Client: The target is a DUF4254 domain-containing protein from Cellulomonas: MPILWCAHTDADQRGLLEALADWVSWLKDRYRLDHRVVPECWAQHSELVEELSALHLAWQVAYASTSPADAALTWHERFAMARIRFGDWVARTGCRPDAHRPPL

The starting binder is a nanobody, numbered sequentially along its chain: EVQLVESGGGLVQAGESLRLSCAASGSDVGFIIMGWYRQPPGKQREGVAAIRLTGKTNYAESVKGRFAISKANAKNTVYLQMNSLRPEDTAVYYCKVLNYFGSYWGQGTQVTVSS

Predicted starting complex, target first:
Amino acid sequence: MPILWCAHTDADQRGLLEALADWVSWLKDRYRLDHRVVPECWAQHSELVEELSALHLAWQVAYASTSPADAALTWHERFAMARIRFGDWVARTGCRPDAHRPPL
Amino acid sequence: EVQLVESGGGLVQAGESLRLSCAASGSDVGFIIMGWYRQPPGKQREGVAAIRLTGKTNYAESVKGRFAISKANAKNTVYLQMNSLRPEDTAVYYCKVLNYFGSYWGQGTQVTVSS
């Protein structure tokens, strides 16, 4: 079932975004992702929020104690493709390492 | 269907302690945020404490240093240790859990602190 952000209250959306930000910070450090894949302003880009939250949900399922032994490998395959898409999207935004560029 | 079972409420005297627990079931995915809210008599429901999947905690200013939230991930259970209870802590305490699919509330458990 896909994530439906607009179905949450504003307060719950803020809480979920904060929790997502914690995980994204861990993800960036663990996998050495730089600003060209996940910029500092990622939370201001709806497409990145959608992709990162879907990736976070899939990560939780893949690392559940009840999951098949190879679930984490599948997650890493999907993560590799997601990193390519992030790079493409970030390149099109024109955002710099610490400066968000709003869409026109 | 997500179900929450709360326990541990009751009547205590000021200065005593209680431990609330909330066990969540019926979800294939874990909860990203678990927490406790309370509704004092005649007042609106207010946040008390929350814990994130990462273990990061947040507390209402009025309970800092007295209350401690924790979780047992293997049991999908969140706890609230309430120490040095005061009459103003009297309220119905609600467990709330949140994942990407929704928020879910317990039925509430009464905590009454007599002076």

Consultant: All structures and outcomes here are computed predictions, not laboratory measurements.

Client: The first candidate has serine in place of the binder's Tyr100. That tyrosine lies against the target's Ile3, Trp5, Leu16, Ser53, His56 and Leu57, hydrogen-bonding to His56 and, through its backbone, to His8. What happens?

Consultant: Computed binding goes down sharply, and no reliable pose emerges. Serine is probably too small to fill the ring's space.

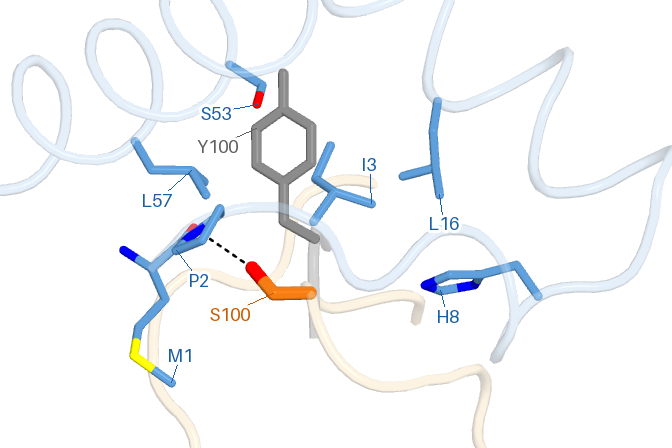
Serine in place of Tyr100, with the old side chain gray, the new orange, and target residues including Ile3, Leu16 and Leu57 blue. The close-ups each come from a single predicted structure, whose polar contacts are dashed; a bond that most other predictions lack is treated as absent in the text.

Client: What about tryptophan, methionine and histidine in place of the binder's Leu53, Asn99 and Tyr100? Leu53 touches target Gln60, while Asn99 grazes target His8 and Leu16.

Consultant: The predicted effect is negative. Tryptophan reaches target Trp23, His56 and Trp59, and methionine's backbone bonds to His8, but histidine loses Trp5, Leu16 and Ser53. That loss may be responsible, though no replacement is isolated.

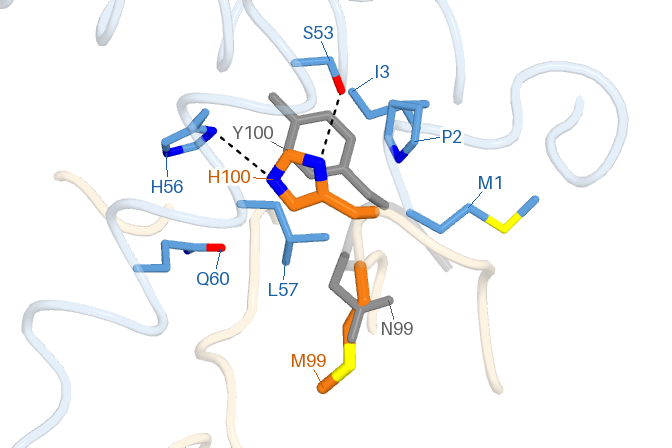
Histidine and methionine in place of Tyr100 and Asn99, near target Ile3, His56 and Leu57.

Client: And proline in place of binder Ile33, which touches target Gly15, with serine in place of Leu53, beside target Gln60?

Consultant: Computed binding goes up, making this the best design so far, and both replacements carry forward. Proline rests on target Ala19, serine has no stable contact, and binder Phe31 gains target Trp59 and Gln60. Together they may let the first binding loop, CDR1, settle differently.

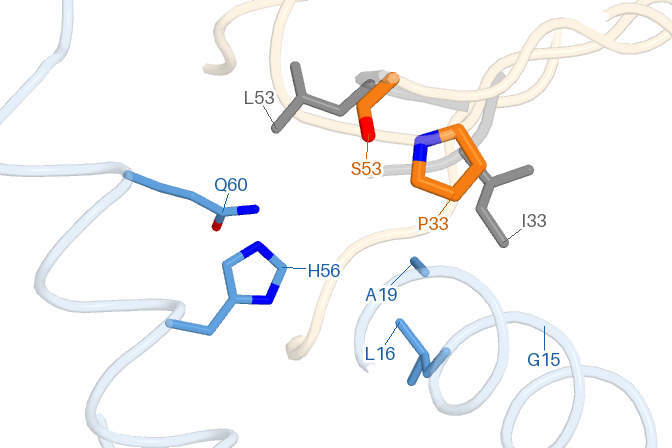
Proline and serine in place of Ile33 and Leu53, near target Gly15, Ala19 and Gln60.

Client: Binder Thr54 leans on target Asp22. What does asparagine in its place do?

Consultant: Computed binding holds about level, so threonine stays. Asparagine only brushes Asp22, suggesting that this packing matters little.

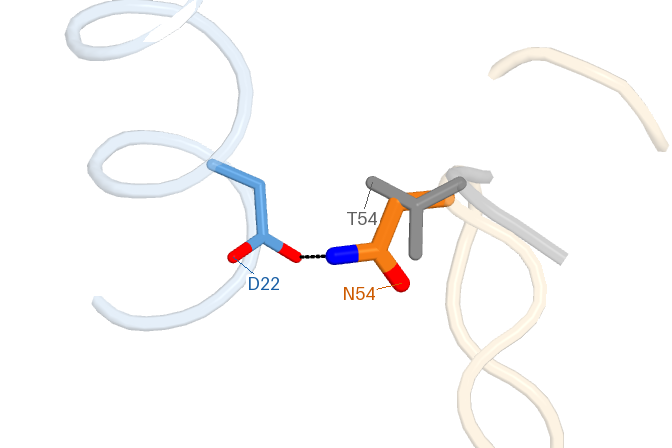
Asparagine in place of Thr54, beside target Asp22.

Client: How about leucine in place of Tyr100, among target Trp5, Leu16 and His56?

Consultant: It is predicted to destabilize the complex greatly, leaving no dependable pose. Hydrophobicity alone seems insufficient here.

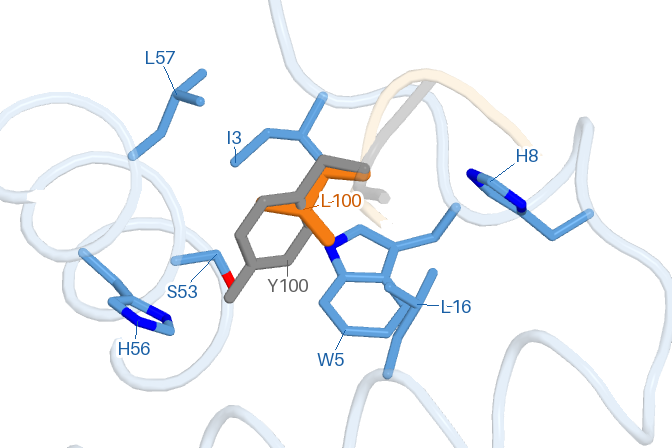
Leucine in place of Tyr100, near target Trp5, Leu16 and His56.

Client: Suppose aspartate goes in place of binder Phe31 and tryptophan in place of Phe101. The former touches target Trp59, Gln60 and Tyr63, the latter Met1 and Leu57.

Consultant: The predicted effect is strongly negative. With the binder's placement uncertain, either replacement could be responsible.

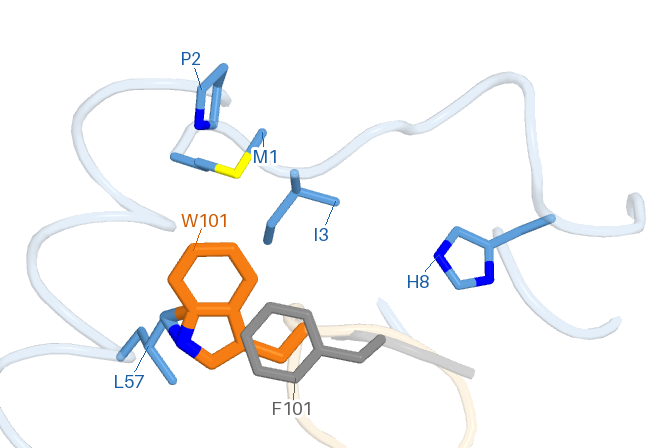
Tryptophan in place of Phe101, near target Met1, Ile3 and Leu57.

Client: Binder Lys96 forms a salt bridge with target Asp12. What follows from leucine in its place?

Consultant: Computed binding goes far down, with no convincing pose. Leucine cannot pair with the carboxylate, which may explain the loss.

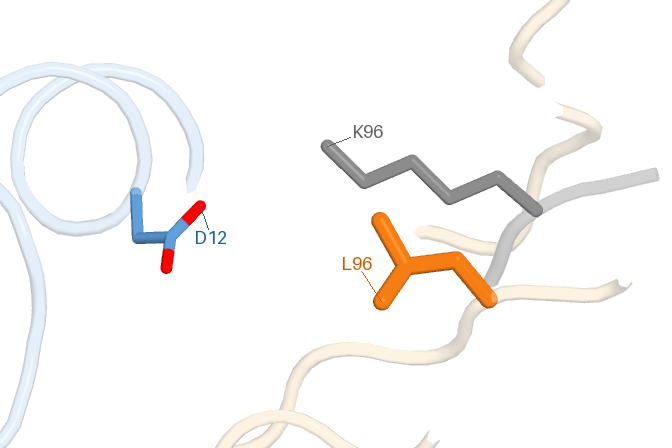
Leucine in place of Lys96, beside target Asp12.

Client: And aspartate alone in place of Phe31, which lies against target Trp59, Gln60 and Tyr63?

Consultant: That is predicted to destabilize the complex severely, even with binder Phe101 intact. No pose is trustworthy, but a small charged group probably suits this aromatic surface poorly.

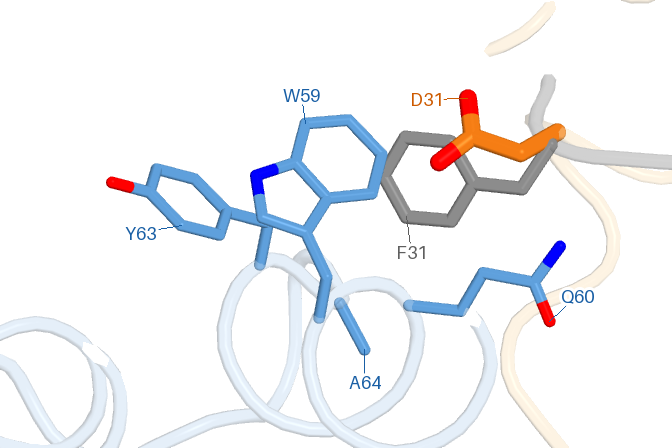
Aspartate in place of Phe31, overlaid on the earlier design's pose near target Trp59, Gln60 and Tyr63.

Client: Take isoleucine in place of both Arg52 and Leu98. The arginine forms salt bridges with target Glu18 and Asp22, and the leucine touches Asp12, Gly15 and Leu16.

Consultant: Computed binding goes down steeply. Binder Ile52 still touches Glu18 but loses the bridges, Ile98 loses Gly15, and binder Ser103 stops bonding to Asp12. Lost charge pairing is plausible, though not isolated.

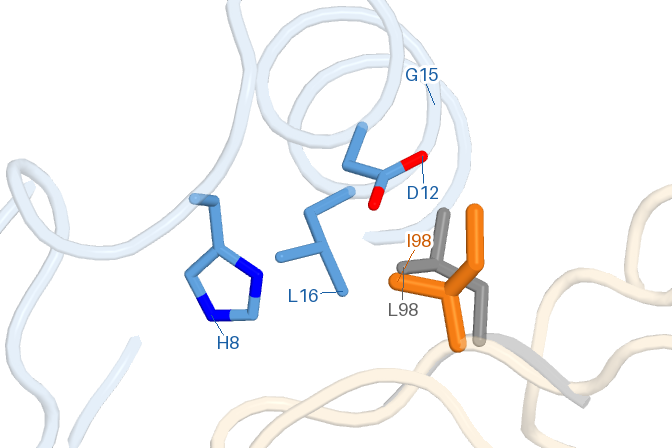
Isoleucine in place of Leu98, near target Asp12, Gly15 and Leu16.

Client: What of arginine in place of Thr54, against target Asp22, with asparagine in place of Tyr100, against target Trp5 and Leu16?

Consultant: The predicted effect is negative. Arginine pairs with Asp22 and asparagine hydrogen-bonds near the target's N-terminus, but the pose shifts. These polar gains apparently cannot make up for the missing ring.

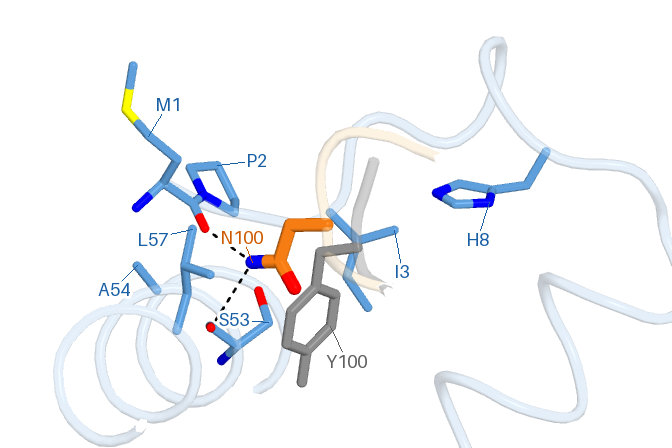
Asparagine in place of Tyr100, near target Met1, Ile3 and Ser53.

Client: Consider arginine, leucine and arginine in place of the binder's Pro33, Ser53 and Lys56. Only the proline has a lasting contact, with target Ala19.

Consultant: Computed binding goes down a long way. The arginines form salt bridges with target Glu18 and Asp22, yet binder Phe31 leaves target Trp59 and Gln60. Loop placement may outweigh added charge pairs.

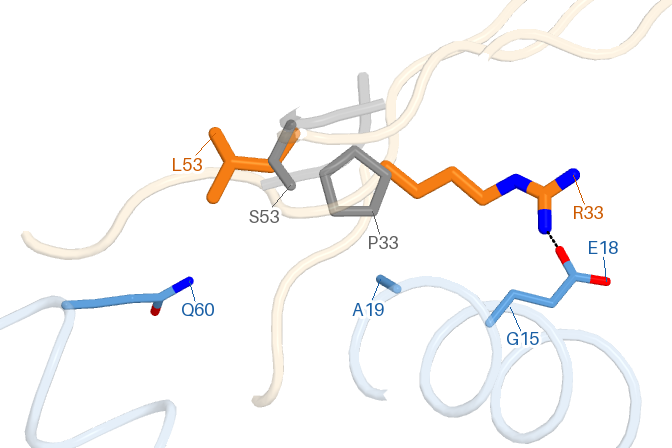
Arginine and leucine in place of binder Pro33 and Ser53, near target Glu18, Ala19 and Gln60.

Client: What about threonine, arginine and phenylalanine in place of Ile32, Lys96 and Tyr100? On the target, the originals respectively graze Gln60, pair with Asp12 and bond to His56.

Consultant: The predicted effect is large and negative. Threonine bonds to Gln60 and arginine keeps the bridge, but phenylalanine loses target His56 and Leu57 as the pose moves. The missing hydroxyl is one possible cause.

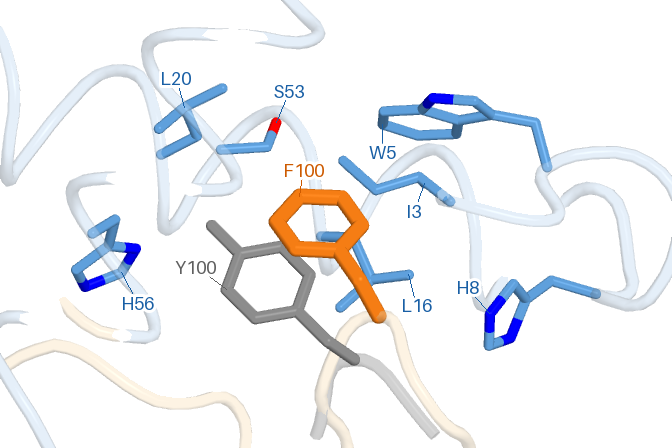
Phenylalanine in place of Tyr100, near target Trp5, Leu16 and His56.

Client: And leucine in place of Ile32, which only skims target Gln60?

Consultant: This is predicted to stabilize the complex and joins the best design so far. Leucine settles against Gln60, and binder Asp28 gains target Trp59 and a backbone bond with Gln60, while binder Phe31 releases Gln60 and Tyr63. Moving the side chain's branch point probably helps the loop fit.

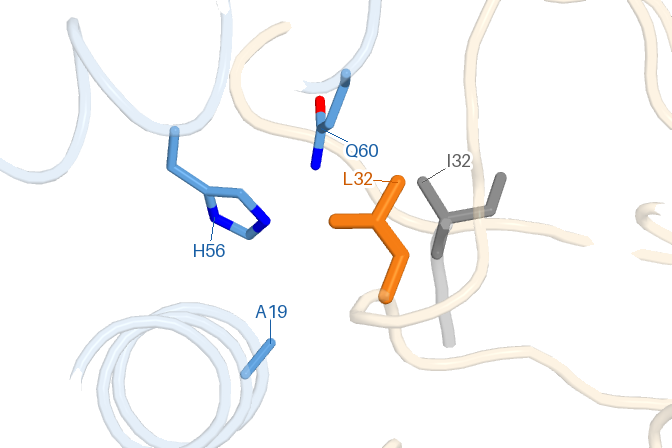
Leucine in place of Ile32, near target Ala19, His56 and Gln60.

Client: What does threonine do in place of that Asp28, against target Trp59 and Gln60?

Consultant: The predicted effect is roughly neutral, so it is not adopted. Threonine touches target Tyr63 and retains the backbone bond with Gln60, which either side chain seems to permit.

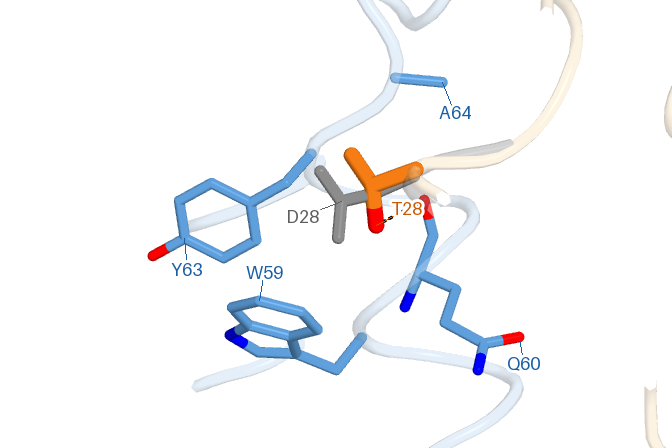
Threonine in place of Asp28, near target Trp59, Gln60 and Tyr63.

Client: How does tryptophan fare in place of Tyr100, which touches target Trp5 and Leu16 and bonds to His56?

Consultant: Computed binding goes down heavily. The larger ring reaches target Leu20 but loses His56. The site appears to favor tyrosine's particular shape and hydroxyl.

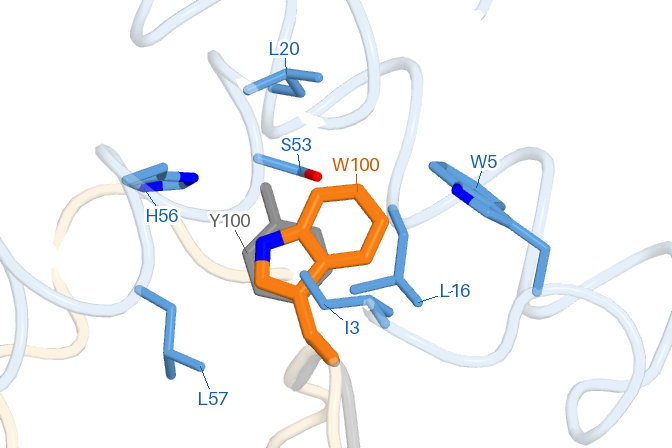
Tryptophan in place of Tyr100, near target Trp5, Leu20 and His56.

Client: Another candidate has phenylalanine, threonine and methionine in place of Gly26, Asp28 and Phe101. On the target, the glycine brushes Val61 and Ala64, the aspartate meets Trp59 and Gln60, and the original ring touches Leu4 and Leu57.

Consultant: Together they are predicted to destabilize the complex. The new phenylalanine hardly reaches the target, threonine lacks the backbone bond, and methionine touches target Ile3 and Leu57. Losing the ring at binder position 101 may contribute.

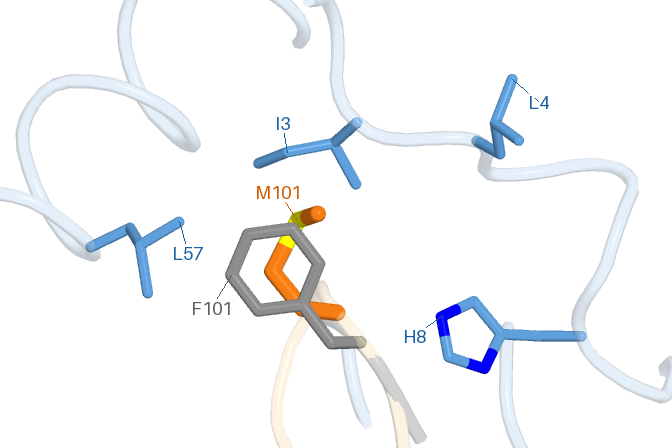
Methionine in place of Phe101, near target Ile3, Leu4 and Leu57.

Client: Now take phenylalanine and threonine in place of the same Gly26 and Asp28, with arginine in place of Gly30, which has no regular target partner.

Consultant: The predicted effect is positive, and all three enter the best design so far. Phenylalanine lies against target Thr66 with a backbone hydrogen bond, threonine holds Trp59 and Gln60, and arginine just grazes Trp26. Binder Ser27 and Asn99 also engage Gln60. Broader loop contact probably helps, but no single replacement can be credited.

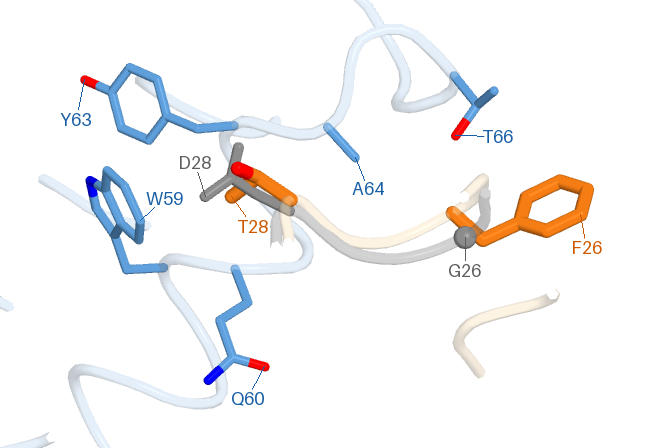
Threonine and phenylalanine in place of Asp28 and Gly26, near target Trp59, Gln60 and Thr66.

Client: And methionine alone in place of Phe101, now touching target Met1, Ile3 and Leu57?

Consultant: Computed binding goes down. Methionine keeps those partners and adds target Pro2, so local contacts do not explain it. Binder Phe26 and Ser27 lose target Thr66 and Gln60, suggesting an indirect effect.

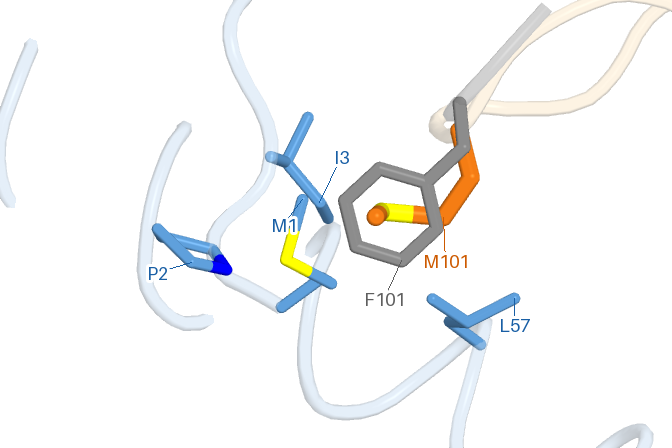
Methionine in place of Phe101, near target Met1, Pro2, Ile3 and Leu57.

Client: Binder Asn99 hydrogen-bonds to target Gln60. What about serine in its place?

Consultant: The predicted effect is strongly negative. Serine merely skims target His8 and Leu16, and binder Phe26 and Ser27 again disengage. It is probably too short to bond to Gln60.

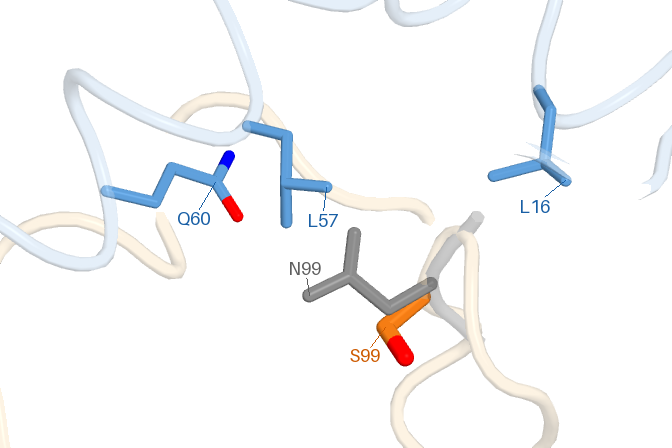
Serine in place of Asn99, near target Leu16, Leu57 and Gln60.

Client: Which design is best overall?

Consultant: The one with Phe26, Thr28, Arg30, Leu32, Pro33 and Ser53. Its computed binding is far above the starting design's, and its interface is confidently predicted: EVQLVESGGGLVQAGESLRLSCAASFSTVRFLPMGWYRQPPGKQREGVAAIRSTGKTNYAESVKGRFAISKANAKNTVYLQMNSLRPEDTAVYYCKVLNYFGSYWGQGTQVTVSS

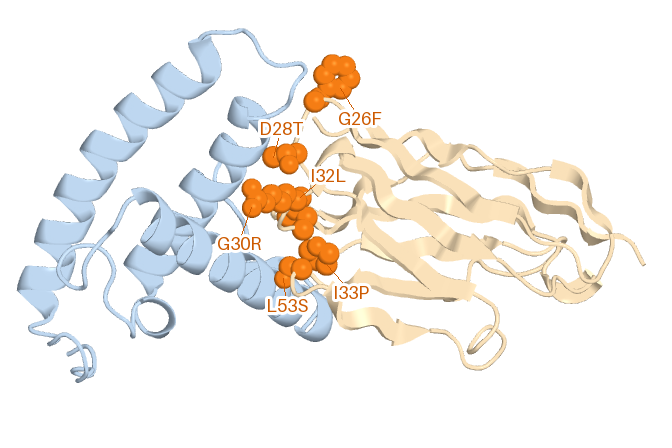
The final complex, with the target pale blue, the binder pale orange and the changed side chains as orange spheres.

Client: What does this target want from a binder?

Consultant: The predictions favor tyrosine at binder position 100, nestled among target Ile3, Trp5, Leu16 and Leu57 and hydrogen-bonded to His56. Beside it, they favor Asn99 bonding to target Gln60 and an aromatic Phe101 against target Met1, Ile3 and Leu57.

In CDR1, they favor Leu32 against target Gln60 and an aromatic Phe31, which ends up among target Trp23, Trp26 and Trp59. The other retained replacements are supported only in combination. Positive side chains appear to suit the acidic patch: binder Arg52 pairs with target Glu18, and Lys96 is preferred over leucine, although its bridge to target Asp12 is not evident in the final interface.

They disfavor replacing binder Tyr100, even with another aromatic residue, putting aspartate at position 31, or shortening Asn99. Extra salt bridges bring no net predicted gain in the candidates that also lose aromatic packing.